# Reading a binder interface on a cyclic nucleotide-binding domain protein

The target is a cyclic nucleotide-binding domain protein from Bacteriovorax sp. Seq25_V, and the binder is an 80-residue miniprotein.

Target sequence: MTFDIEDNTLHQLRERGEHITYTATSNLFYEGQIPVVAYLVISGNIHLTKNKKIKKTIGSGCLLGVKELLNNQPVNYSAVIMPGSDICFLSRSDFNEIIENEDDLSDKISQLLAI

Starting binder sequence: MNEEKVKKLAKDFEKKHGAFVIVTVRLTPKGRLLVIVKIRLKSSTKPYPSLAFIVELDEDYVSPVYSILKGGYAYALRNQ

The two are predicted to dock like this:
């Protein structure tokens, strides 16, 4: 499950996570895996694939895997990240802290998870 | 300790499935652990696919590594 994130929410999320720059084509996750982190695309290009076919291309401001992470559910697609992309990793602990704060960010994240 | 358990897990997985496994652990700028897991079938000429995740310093990461190895092995079989 992927979500497009508005700029203010994006800024707040990127301040909490760990930033990784990819210098080569790689996988963020494999179809069928239960994610250990969620991924926020800061910049770059990601291909979501199923059965070796590109199903969707996503860019900056997209949050991947958050619903599956928090519900301990497998993703039903693979994610291939292109070189030069910057990703912010967000852990279950990061989201738990956000939700516990019960502020505007908490409300926005909770609304996304309800979809 | 996570490090010793992961080393044993990786070696056991290599033997059981005929794979090459590399697990790298690095400290992140915010003081967490970045764990990078690479797996490839010995029968394959394809590059190592890798996955990365973060955990807190005191968190267990053995179970997540095992889950990634199982998923990576299944992915590798589908893409031989």
């Amino acid at each position: 499950m992927t979500f497009d994130i508005e700029d203010n929410t994006l800024h707040q999320l990127r301040e909490r996570g760990e930033h990784i720059t990819y210098t080569a084509t790689s996988n963020l996750f494999y179809e069928g895996q239960i994610p250990v982190v969620a991924y926020l695309v800061i910049s770059g290009n990601i291909h979501l694939t199923k059965n070796k076919k590109i199903k969707k291309t996503i860019g900056s401001g997209c949050l991947l895997g958050v619903k599956e992470l928090l519900n301990n559910q497998p993703v039903n697609y693979s994610a291939v990240i292109m070189p030069g992309s910057d990703i912010c990793f967000l852990s279950r602990s990061d989201f738990n802290e956000i939700i516990e704060n019960e502020d505007d960010l908490s409300d926005k994240i909770s609304q996304l998870l309800a979809i | 300790m996570n490090e010793e358990k992961v080393k044993k897990l990786a070696k056991d997985f290599e033997k059981k499935h005929g794979a090459f496994v590399i697990v790298t652990v690095r400290l992140t700028p915010k003081g967490r652990l970045l764990v990078i897991v690479k797996i490839r079938l010995k029968s394959s000429t394809k590059p190592y696919p890798s996955l990365a995740f973060i955990v807190e310093l005191d968190e267990d990461y053995v179970s997540p590594v095992y889950s990634i190895l199982k998923g990576g092995y299944a992915y590798a079989l589908r893409n031989q």

The binder faces two neighboring regions of the target. One is charged: Glu15 and Arg16 in a helix, Gly17 and Glu18 just after them, and Asp94 in another helix. The other is more greasy, with the strand residues Leu28, Phe29, Val36, Val37 and Phe89, and Tyr30 in a loop. In the starting design, the binder's Lys30 and Arg32 serve the charged region, while its third strand (residues 49 to 54) and second helix cover much of the rest.

All structures and binding outcomes here are computed predictions; none has been measured. Each step tests one mutation on the reference, the best design so far.

## Step 1: Alanine at position 42

Lys42 lies in a binder loop. What happens with alanine in place of Lys42?

The predicted effect is positive, so alanine stays and the reference now carries Ala42. Neither the old lysine nor the new alanine has a steady contact with the target. The contacts therefore don't explain the gain.

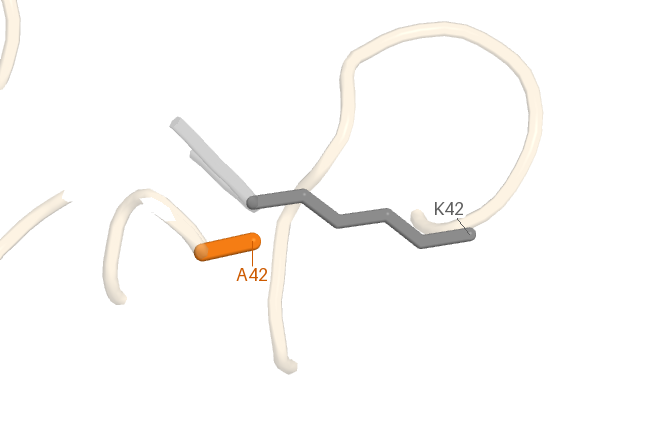
Alanine in place of the binder's Lys42, with the old side chain in gray and the new one in orange; no target residue is close enough to be drawn. Only one of the repeated predictions is pictured each time, with dashes for its possible hydrogen bonds; only those that persist from model to model count as bonds in the text.

## Step 2: Serine at position 30

Lys30 sits in a binder loop beside the target's charged region. Can serine take the place of Lys30?

Predicted binding is far weaker, and the reference keeps its lysine. Lys30 hydrogen-bonds to the backbone of the target's Glu15, Arg16 and Gly17 and packs against Glu18. Ser30 keeps only a hydrogen bond to Glu18. Serine is short and uncharged, so it probably can't span the same stretch. Some contacts made by the binder's Ser50, Ala52 and Ile54 disappear too.

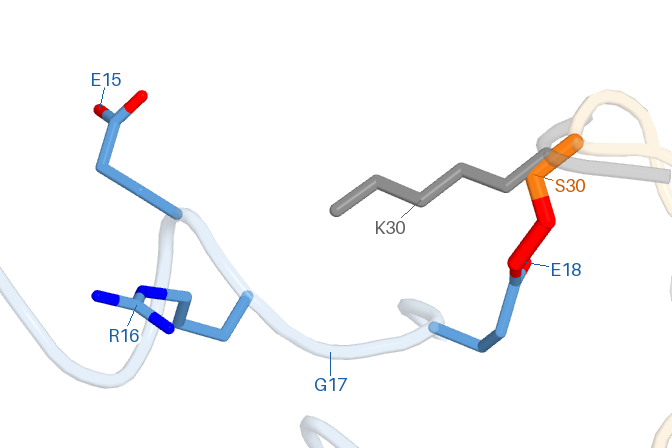
Serine in place of the binder's Lys30, near the target's Glu15, Arg16, Gly17 and Glu18.

## Step 3: Isoleucine at position 52

Ala52 is in the binder's third strand, facing the target's Phe89. Does a larger greasy side chain help, with isoleucine in place of Ala52?

The modelled interaction gets weaker, and Ala52 stays. Both residues pack against Phe89, but the backbone hydrogen bond from position 52 to the target's Tyr39 is lost. So are a backbone hydrogen bond between the binder's Ser50 and the target's Asn27, and Ile54's contact with Ser91. The bulky, branched side chain may disturb the strand's fit.

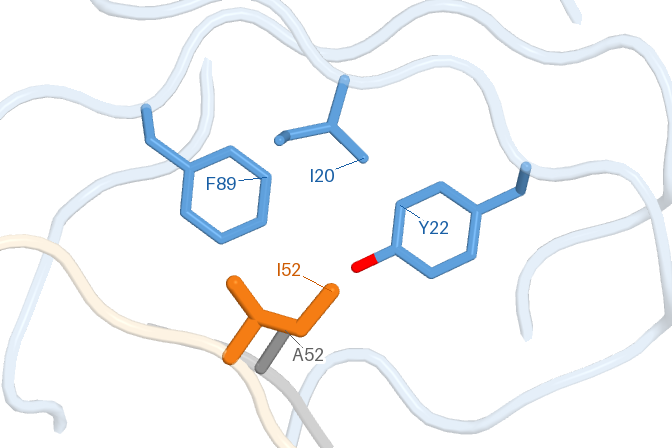
Isoleucine in place of the binder's Ala52, near the target's Ile20, Tyr22 and Phe89.

## Step 4: Methionine at position 51

Leu51 is next door in the same strand. What does methionine in place of Leu51 do?

This mutation is predicted to bind more weakly, so leucine remains in the reference. Yet Met51 keeps the packing against the target's Leu28, Phe29 and Tyr30, and even adds Gln33. The contact list offers no reason for the loss, a reminder that more contacts need not mean a better prediction.

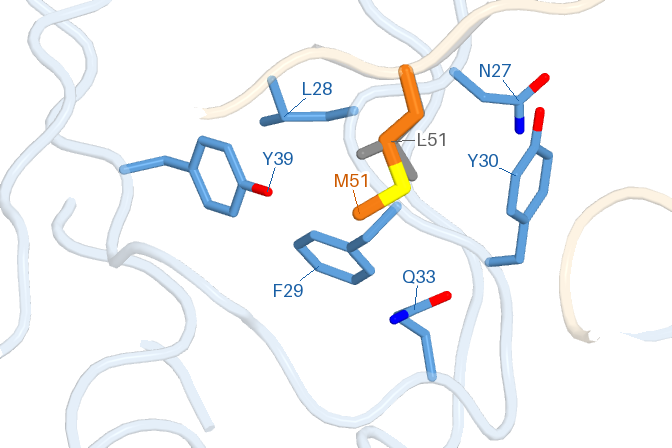
Methionine in place of the binder's Leu51, near the target's Asn27, Leu28, Phe29, Tyr30, Gln33 and Tyr39.

## Step 5: Lysine at position 49

Pro49 begins the contacting stretch of the third strand. How does the design respond to lysine in place of Pro49?

There is a predicted gain, and Lys49 joins Ala42 in the reference. Proline makes only slight contact with the target's Asn27 and Tyr30, whereas lysine packs against Tyr30. A likely reason is that lysine's long carbon chain can cover part of the aromatic ring. The gain comes despite the loss of Ser50's hydrogen bond to the target's Ser26.

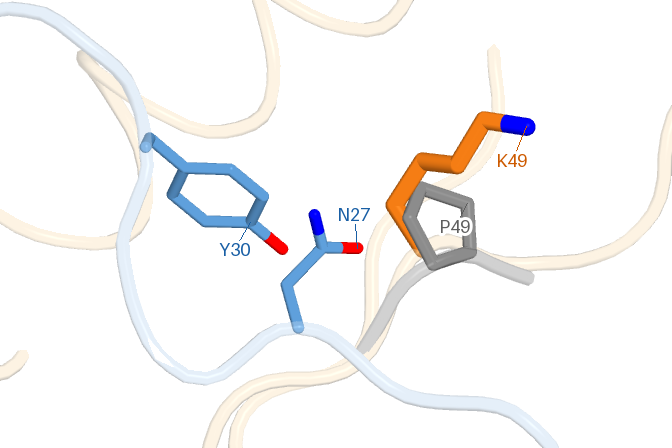
Lysine in place of the binder's Pro49, near the target's Asn27 and Tyr30.

## Step 6: Tyrosine at position 30

Back in the loop by the charged region, could tyrosine in place of Lys30 do the job?

The predicted effect is strongly negative, and lysine stays. In the reference, Lys30 hydrogen-bonds to the backbone of the target's Glu15, Arg16 and Gly17, while its own backbone bonds to Glu18. With Tyr30 in the binder, the model no longer settles on a trustworthy arrangement, so no new contacts can be read. Tyrosine's bulky, uncharged ring is probably a poor substitute for a slim, charged lysine.

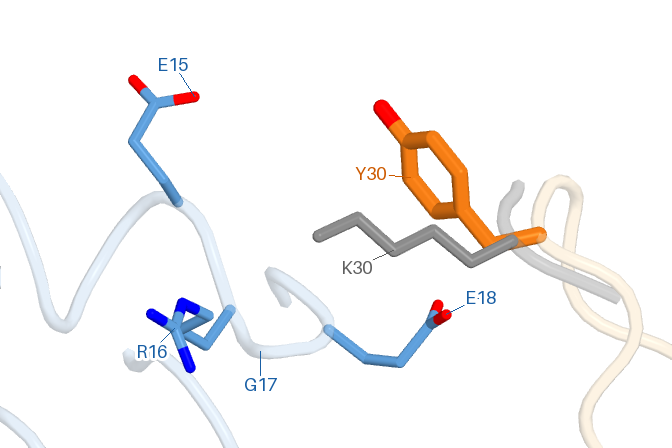
Tyrosine in place of the binder's Lys30, near the target's Glu15, Arg16, Gly17 and Glu18.

## Step 7: Tyrosine at position 71

Gly71 lies in the binder's second helix, close to the target's loop around Tyr30. What does tyrosine in place of Gly71 bring?

The design is predicted to bind more tightly, and Tyr71 joins Ala42 and Lys49 in the reference. Glycine has no side chain and only grazes the target's Tyr30. Tyr71 packs against Tyr30, Gly32 and Gln33, probably because its broad aromatic ring fills space left open before. A backbone hydrogen bond from Ser50 to the target's Ser26 is lost along the way.

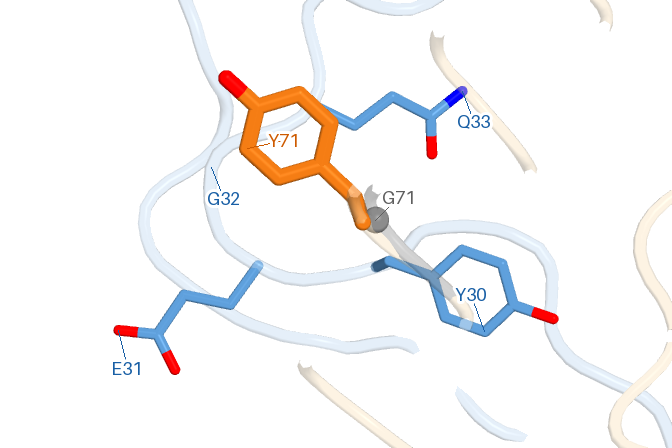
Tyrosine in place of the binder's Gly71, near the target's Tyr30, Glu31, Gly32 and Gln33.

## Step 8: Glycine at position 75

Tyr75 is one helical turn further along. How much rests on it, if glycine goes in place of Tyr75?

A large predicted loss follows, and Tyr75 is kept. The tyrosine packs against the target's Asn27, Tyr30 and Ser78; glycine holds no steady contact at all. Removing a large aromatic side chain probably leaves a gap here. Other contacts go as well, including Lys49's packing on Tyr30 and Arg32's hydrogen bond to Ser91.

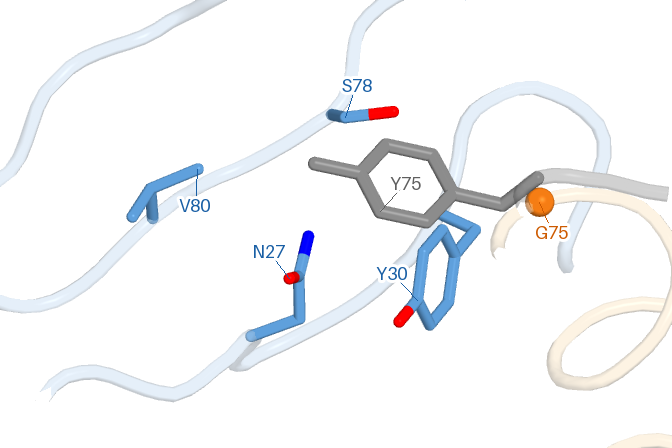
Glycine in place of the binder's Tyr75, near the target's Asn27, Tyr30, Ser78 and Val80.

## Step 9: Proline at position 52

Position 52 comes up again, now with proline in place of Ala52. Does the strand tolerate it?

Predicted binding is weaker, so alanine stays. Pro52 still packs against the target's Phe89, adds Tyr22 and keeps the backbone hydrogen bond to Tyr39. Around it, though, Phe53 loses Val37, Ile54 loses Ser91 and Tyr75 loses Asn27. Proline is rigid, which may shift its neighbors slightly.

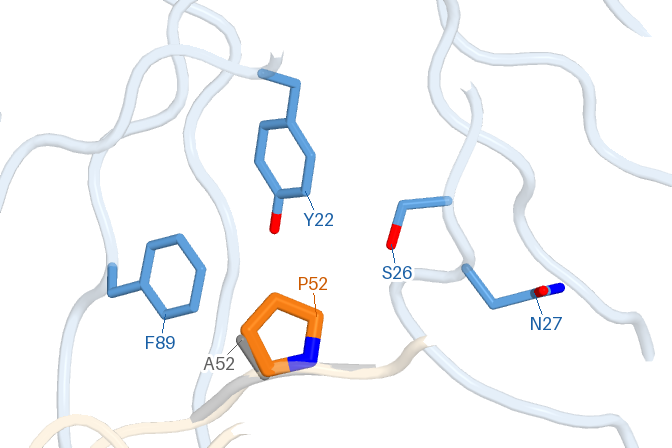
Proline in place of the binder's Ala52, near the target's Tyr22, Ser26, Asn27 and Phe89.

## Step 10: Lysine at position 78

Arg78 sits near the end of the second helix. Does it matter which positive charge is there, with lysine in place of Arg78?

Predicted binding is about the same, and arginine stays. In the reference, Arg78 has only light contact with the target's Glu31, Lys52 and Ser78, and the new lysine only brushes Lys52. The swap keeps the charge and disturbs little, which fits the flat result.

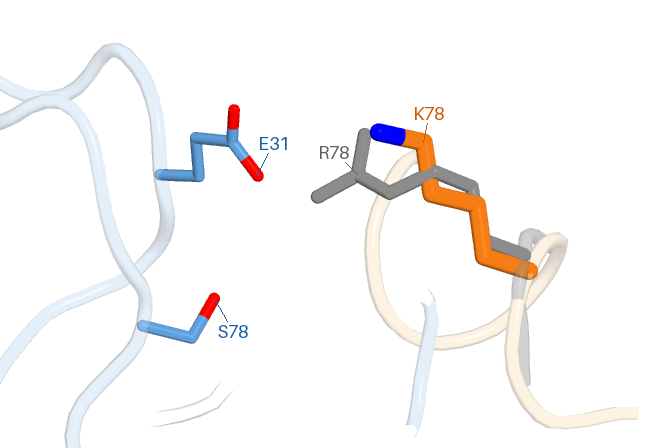
Lysine in place of the binder's Arg78, near the target's Glu31 and Ser78.

## Step 11: Valine at position 68

Ile68 is on the same helix, facing the target's Tyr30. What if the side chain is trimmed, with valine in place of Ile68?

The modelled interaction is essentially unchanged, and isoleucine remains. Ile68 packs against Tyr30, while Val68 touches Tyr30 and Gln33 only lightly. Both side chains are greasy and differ little in size, so the lost packing is probably minor.

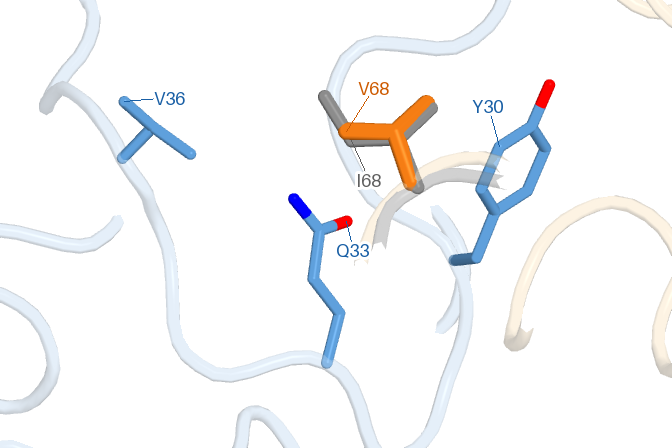
Valine in place of the binder's Ile68, near the target's Tyr30, Gln33 and Val36.

## Step 12: Serine at position 30, again

The reference now has Lys49 and Tyr71. Does serine in place of Lys30 behave as it did in step 2?

It does not: this time there is no clear predicted change, and lysine stays. The local exchange is familiar, with the hydrogen bonds to the backbone of the target's Glu15, Arg16 and Gly17 giving way to one with Glu18. Elsewhere, only Ile54's contact with Ser91 is lost, fewer losses than before. The newer contacts around Tyr30 may cushion the change, but that is not isolated here.

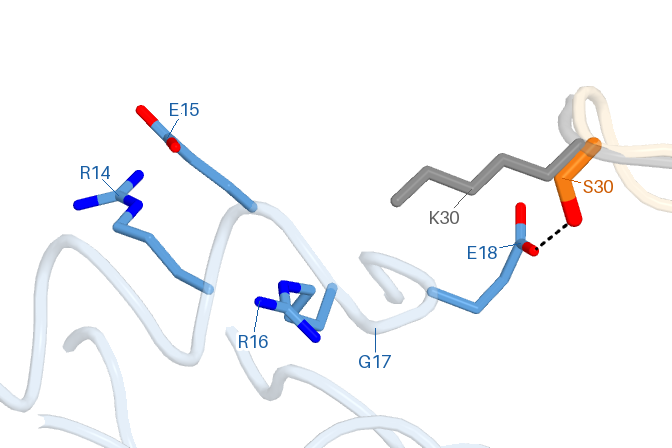
Serine in place of the binder's Lys30 in the later reference, near the target's Arg14, Glu15, Arg16, Gly17 and Glu18.

## Step 13: Arginine at position 54

Ile54 closes the contacting part of the third strand. Can this spot take a charge, with arginine in place of Ile54?

The predicted loss is large, and isoleucine stays. Ile54 packs against the target's Glu18, Phe89 and Ser91. With Arg54, the model gives no arrangement worth trusting. A long, charged side chain is probably unwelcome where a compact greasy one sat against Phe89.

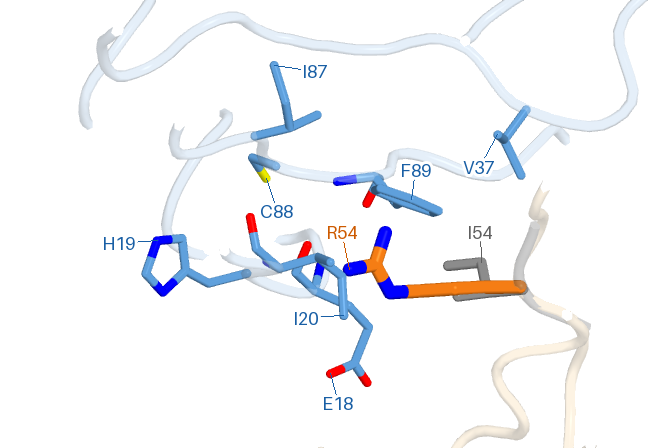
Arginine in place of the binder's Ile54, laid onto the earlier design's pose, near the target's Glu18, His19, Ile20, Val37, Ile87, Cys88 and Phe89.

## Step 14: Alanine at position 56

Glu56 lies in a loop just beyond that strand. Is anything lost with alanine in place of Glu56?

Nothing clear is: predicted binding stays level, and glutamate is retained. Glu56 only skims the target's Ser93, and Ala56 makes no steady contact. With so little contact to lose, a neutral result is unsurprising.

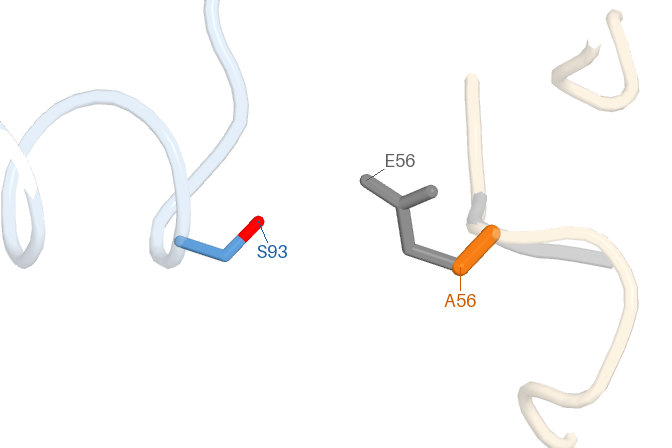
Alanine in place of the binder's Glu56, near the target's Ser93.

## Step 15: Glutamine at position 49

Does position 49 need a charge, or will glutamine in place of Lys49 do?

The two are predicted to bind about equally well, and lysine is kept. Lys49 packs against the target's Tyr30; Gln49 hydrogen-bonds to it instead. Tyr75 loses its contact with Asn27. Both side chains are long and polar enough to engage Tyr30, so the charge itself may not be essential.

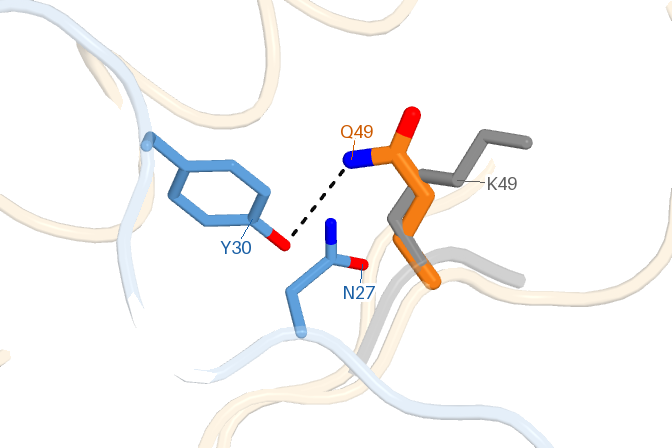
Glutamine in place of the binder's Lys49, near the target's Asn27 and Tyr30.

## Step 16: Valine at position 54

Arginine was one extreme at position 54. What about a smaller greasy residue, valine in place of Ile54?

Here the predicted effect is neutral, and isoleucine stays. Val54 still packs against the target's Glu18 and Phe89 but loses Ser91, and Arg32's hydrogen bond to Ser91 goes too. Keeping a greasy side chain against Phe89 is probably what matters most.

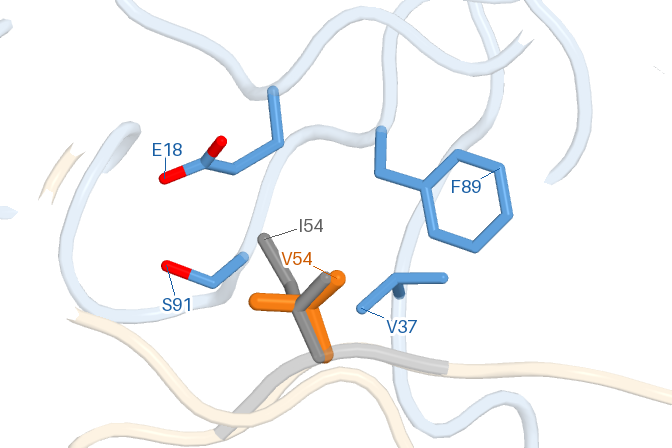
Valine in place of the binder's Ile54, near the target's Glu18, Val37, Phe89 and Ser91.

## Step 17: Methionine at position 52

Isoleucine and proline have both been tried at position 52. Does methionine in place of Ala52 follow them?

No, predicted binding holds steady, though without a gain, so alanine remains. Met52 packs against the target's Ile20, Tyr22 and Phe89 but loses the backbone hydrogen bond to Tyr39. Ser50 gains one to Ser26. Methionine is unbranched and flexible, so it may fit where isoleucine and proline do not.

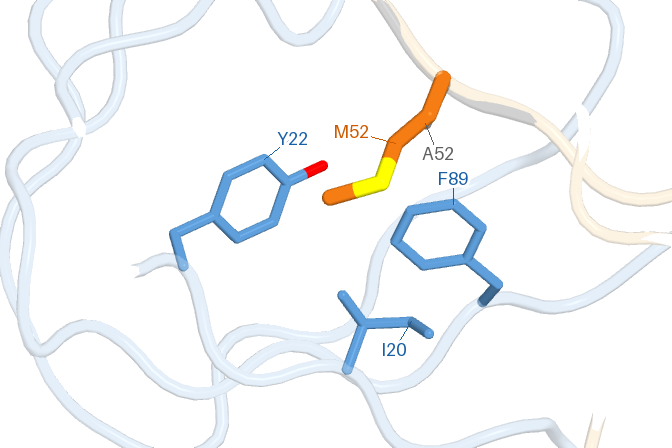
Methionine in place of the binder's Ala52, near the target's Ile20, Tyr22 and Phe89.

## Step 18: Alanine at position 51

How much does the greasy side chain at position 51 contribute, if alanine goes in place of Leu51?

Little, it seems: the modelled interaction is about as strong as before, and leucine stays. Leu51 packs against the target's Asn27, Leu28, Phe29 and Tyr30, while Ala51 keeps only Tyr30. Ser50 gains backbone hydrogen bonds to Ser26 and Tyr30, and Ile54 gains Val37, which may offset the loss.

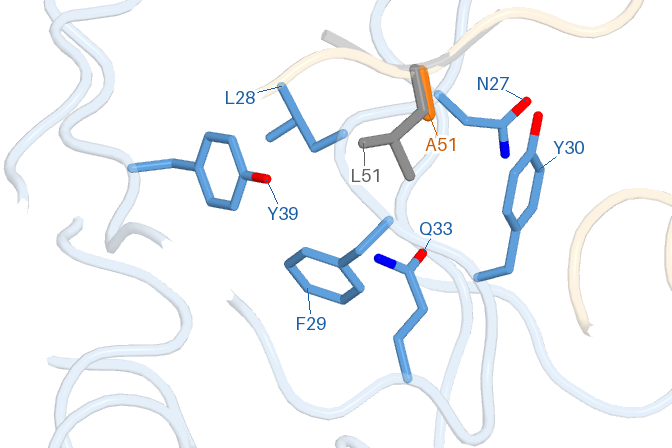
Alanine in place of the binder's Leu51, near the target's Asn27, Leu28, Phe29, Tyr30, Gln33 and Tyr39.

## The final design

The best design carries three mutations: alanine in place of Lys42, lysine in place of Pro49 and tyrosine in place of Gly71. It is predicted to bind far more tightly than the starting design.

Final binder sequence: MNEEKVKKLAKDFEKKHGAFVIVTVRLTPKGRLLVIVKIRLASSTKPYKSLAFIVELDEDYVSPVYSILKYGYAYALRNQ

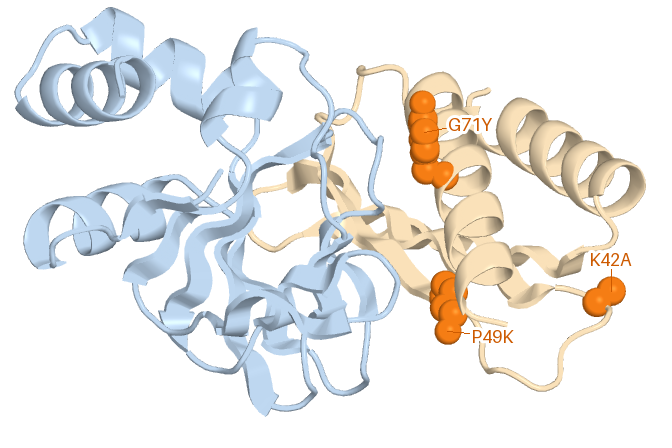
The whole final complex, with the target in pale blue, the binder in pale orange and the side chains that differ from the start as orange spheres.

## What this target wants from a binder

The predictions favor surrounding the target's Tyr30. An aromatic residue at binder position 75 matters greatly when compared with glycine, and a second one at position 71 adds to it. Position 49 suits a long polar side chain, lysine or glutamine. Position 68 accepts isoleucine or valine.

Against Phe89, position 54 calls for a compact greasy residue: isoleucine and valine serve equally well, while arginine is to be avoided. Position 52 is best left as alanine; methionine is tolerated, but isoleucine and proline are predicted to cost binding. At position 51, leucine and alanine come out level. Methionine does worse there, though it was tried in an earlier reference and for no visible reason.

Near the charged region, lysine is the safest choice at position 30. Tyrosine is strongly disfavored, and serine's cost depends on the rest of the design. Arg32, which pairs with the target's Glu18 and Asp94, looks well matched by charge, but no mutation tests it.

Positions 56 and 78 touch the target lightly and tolerate the changes tried. Position 42 shows that a predicted gain can also arise away from the contacts, without a clear cause.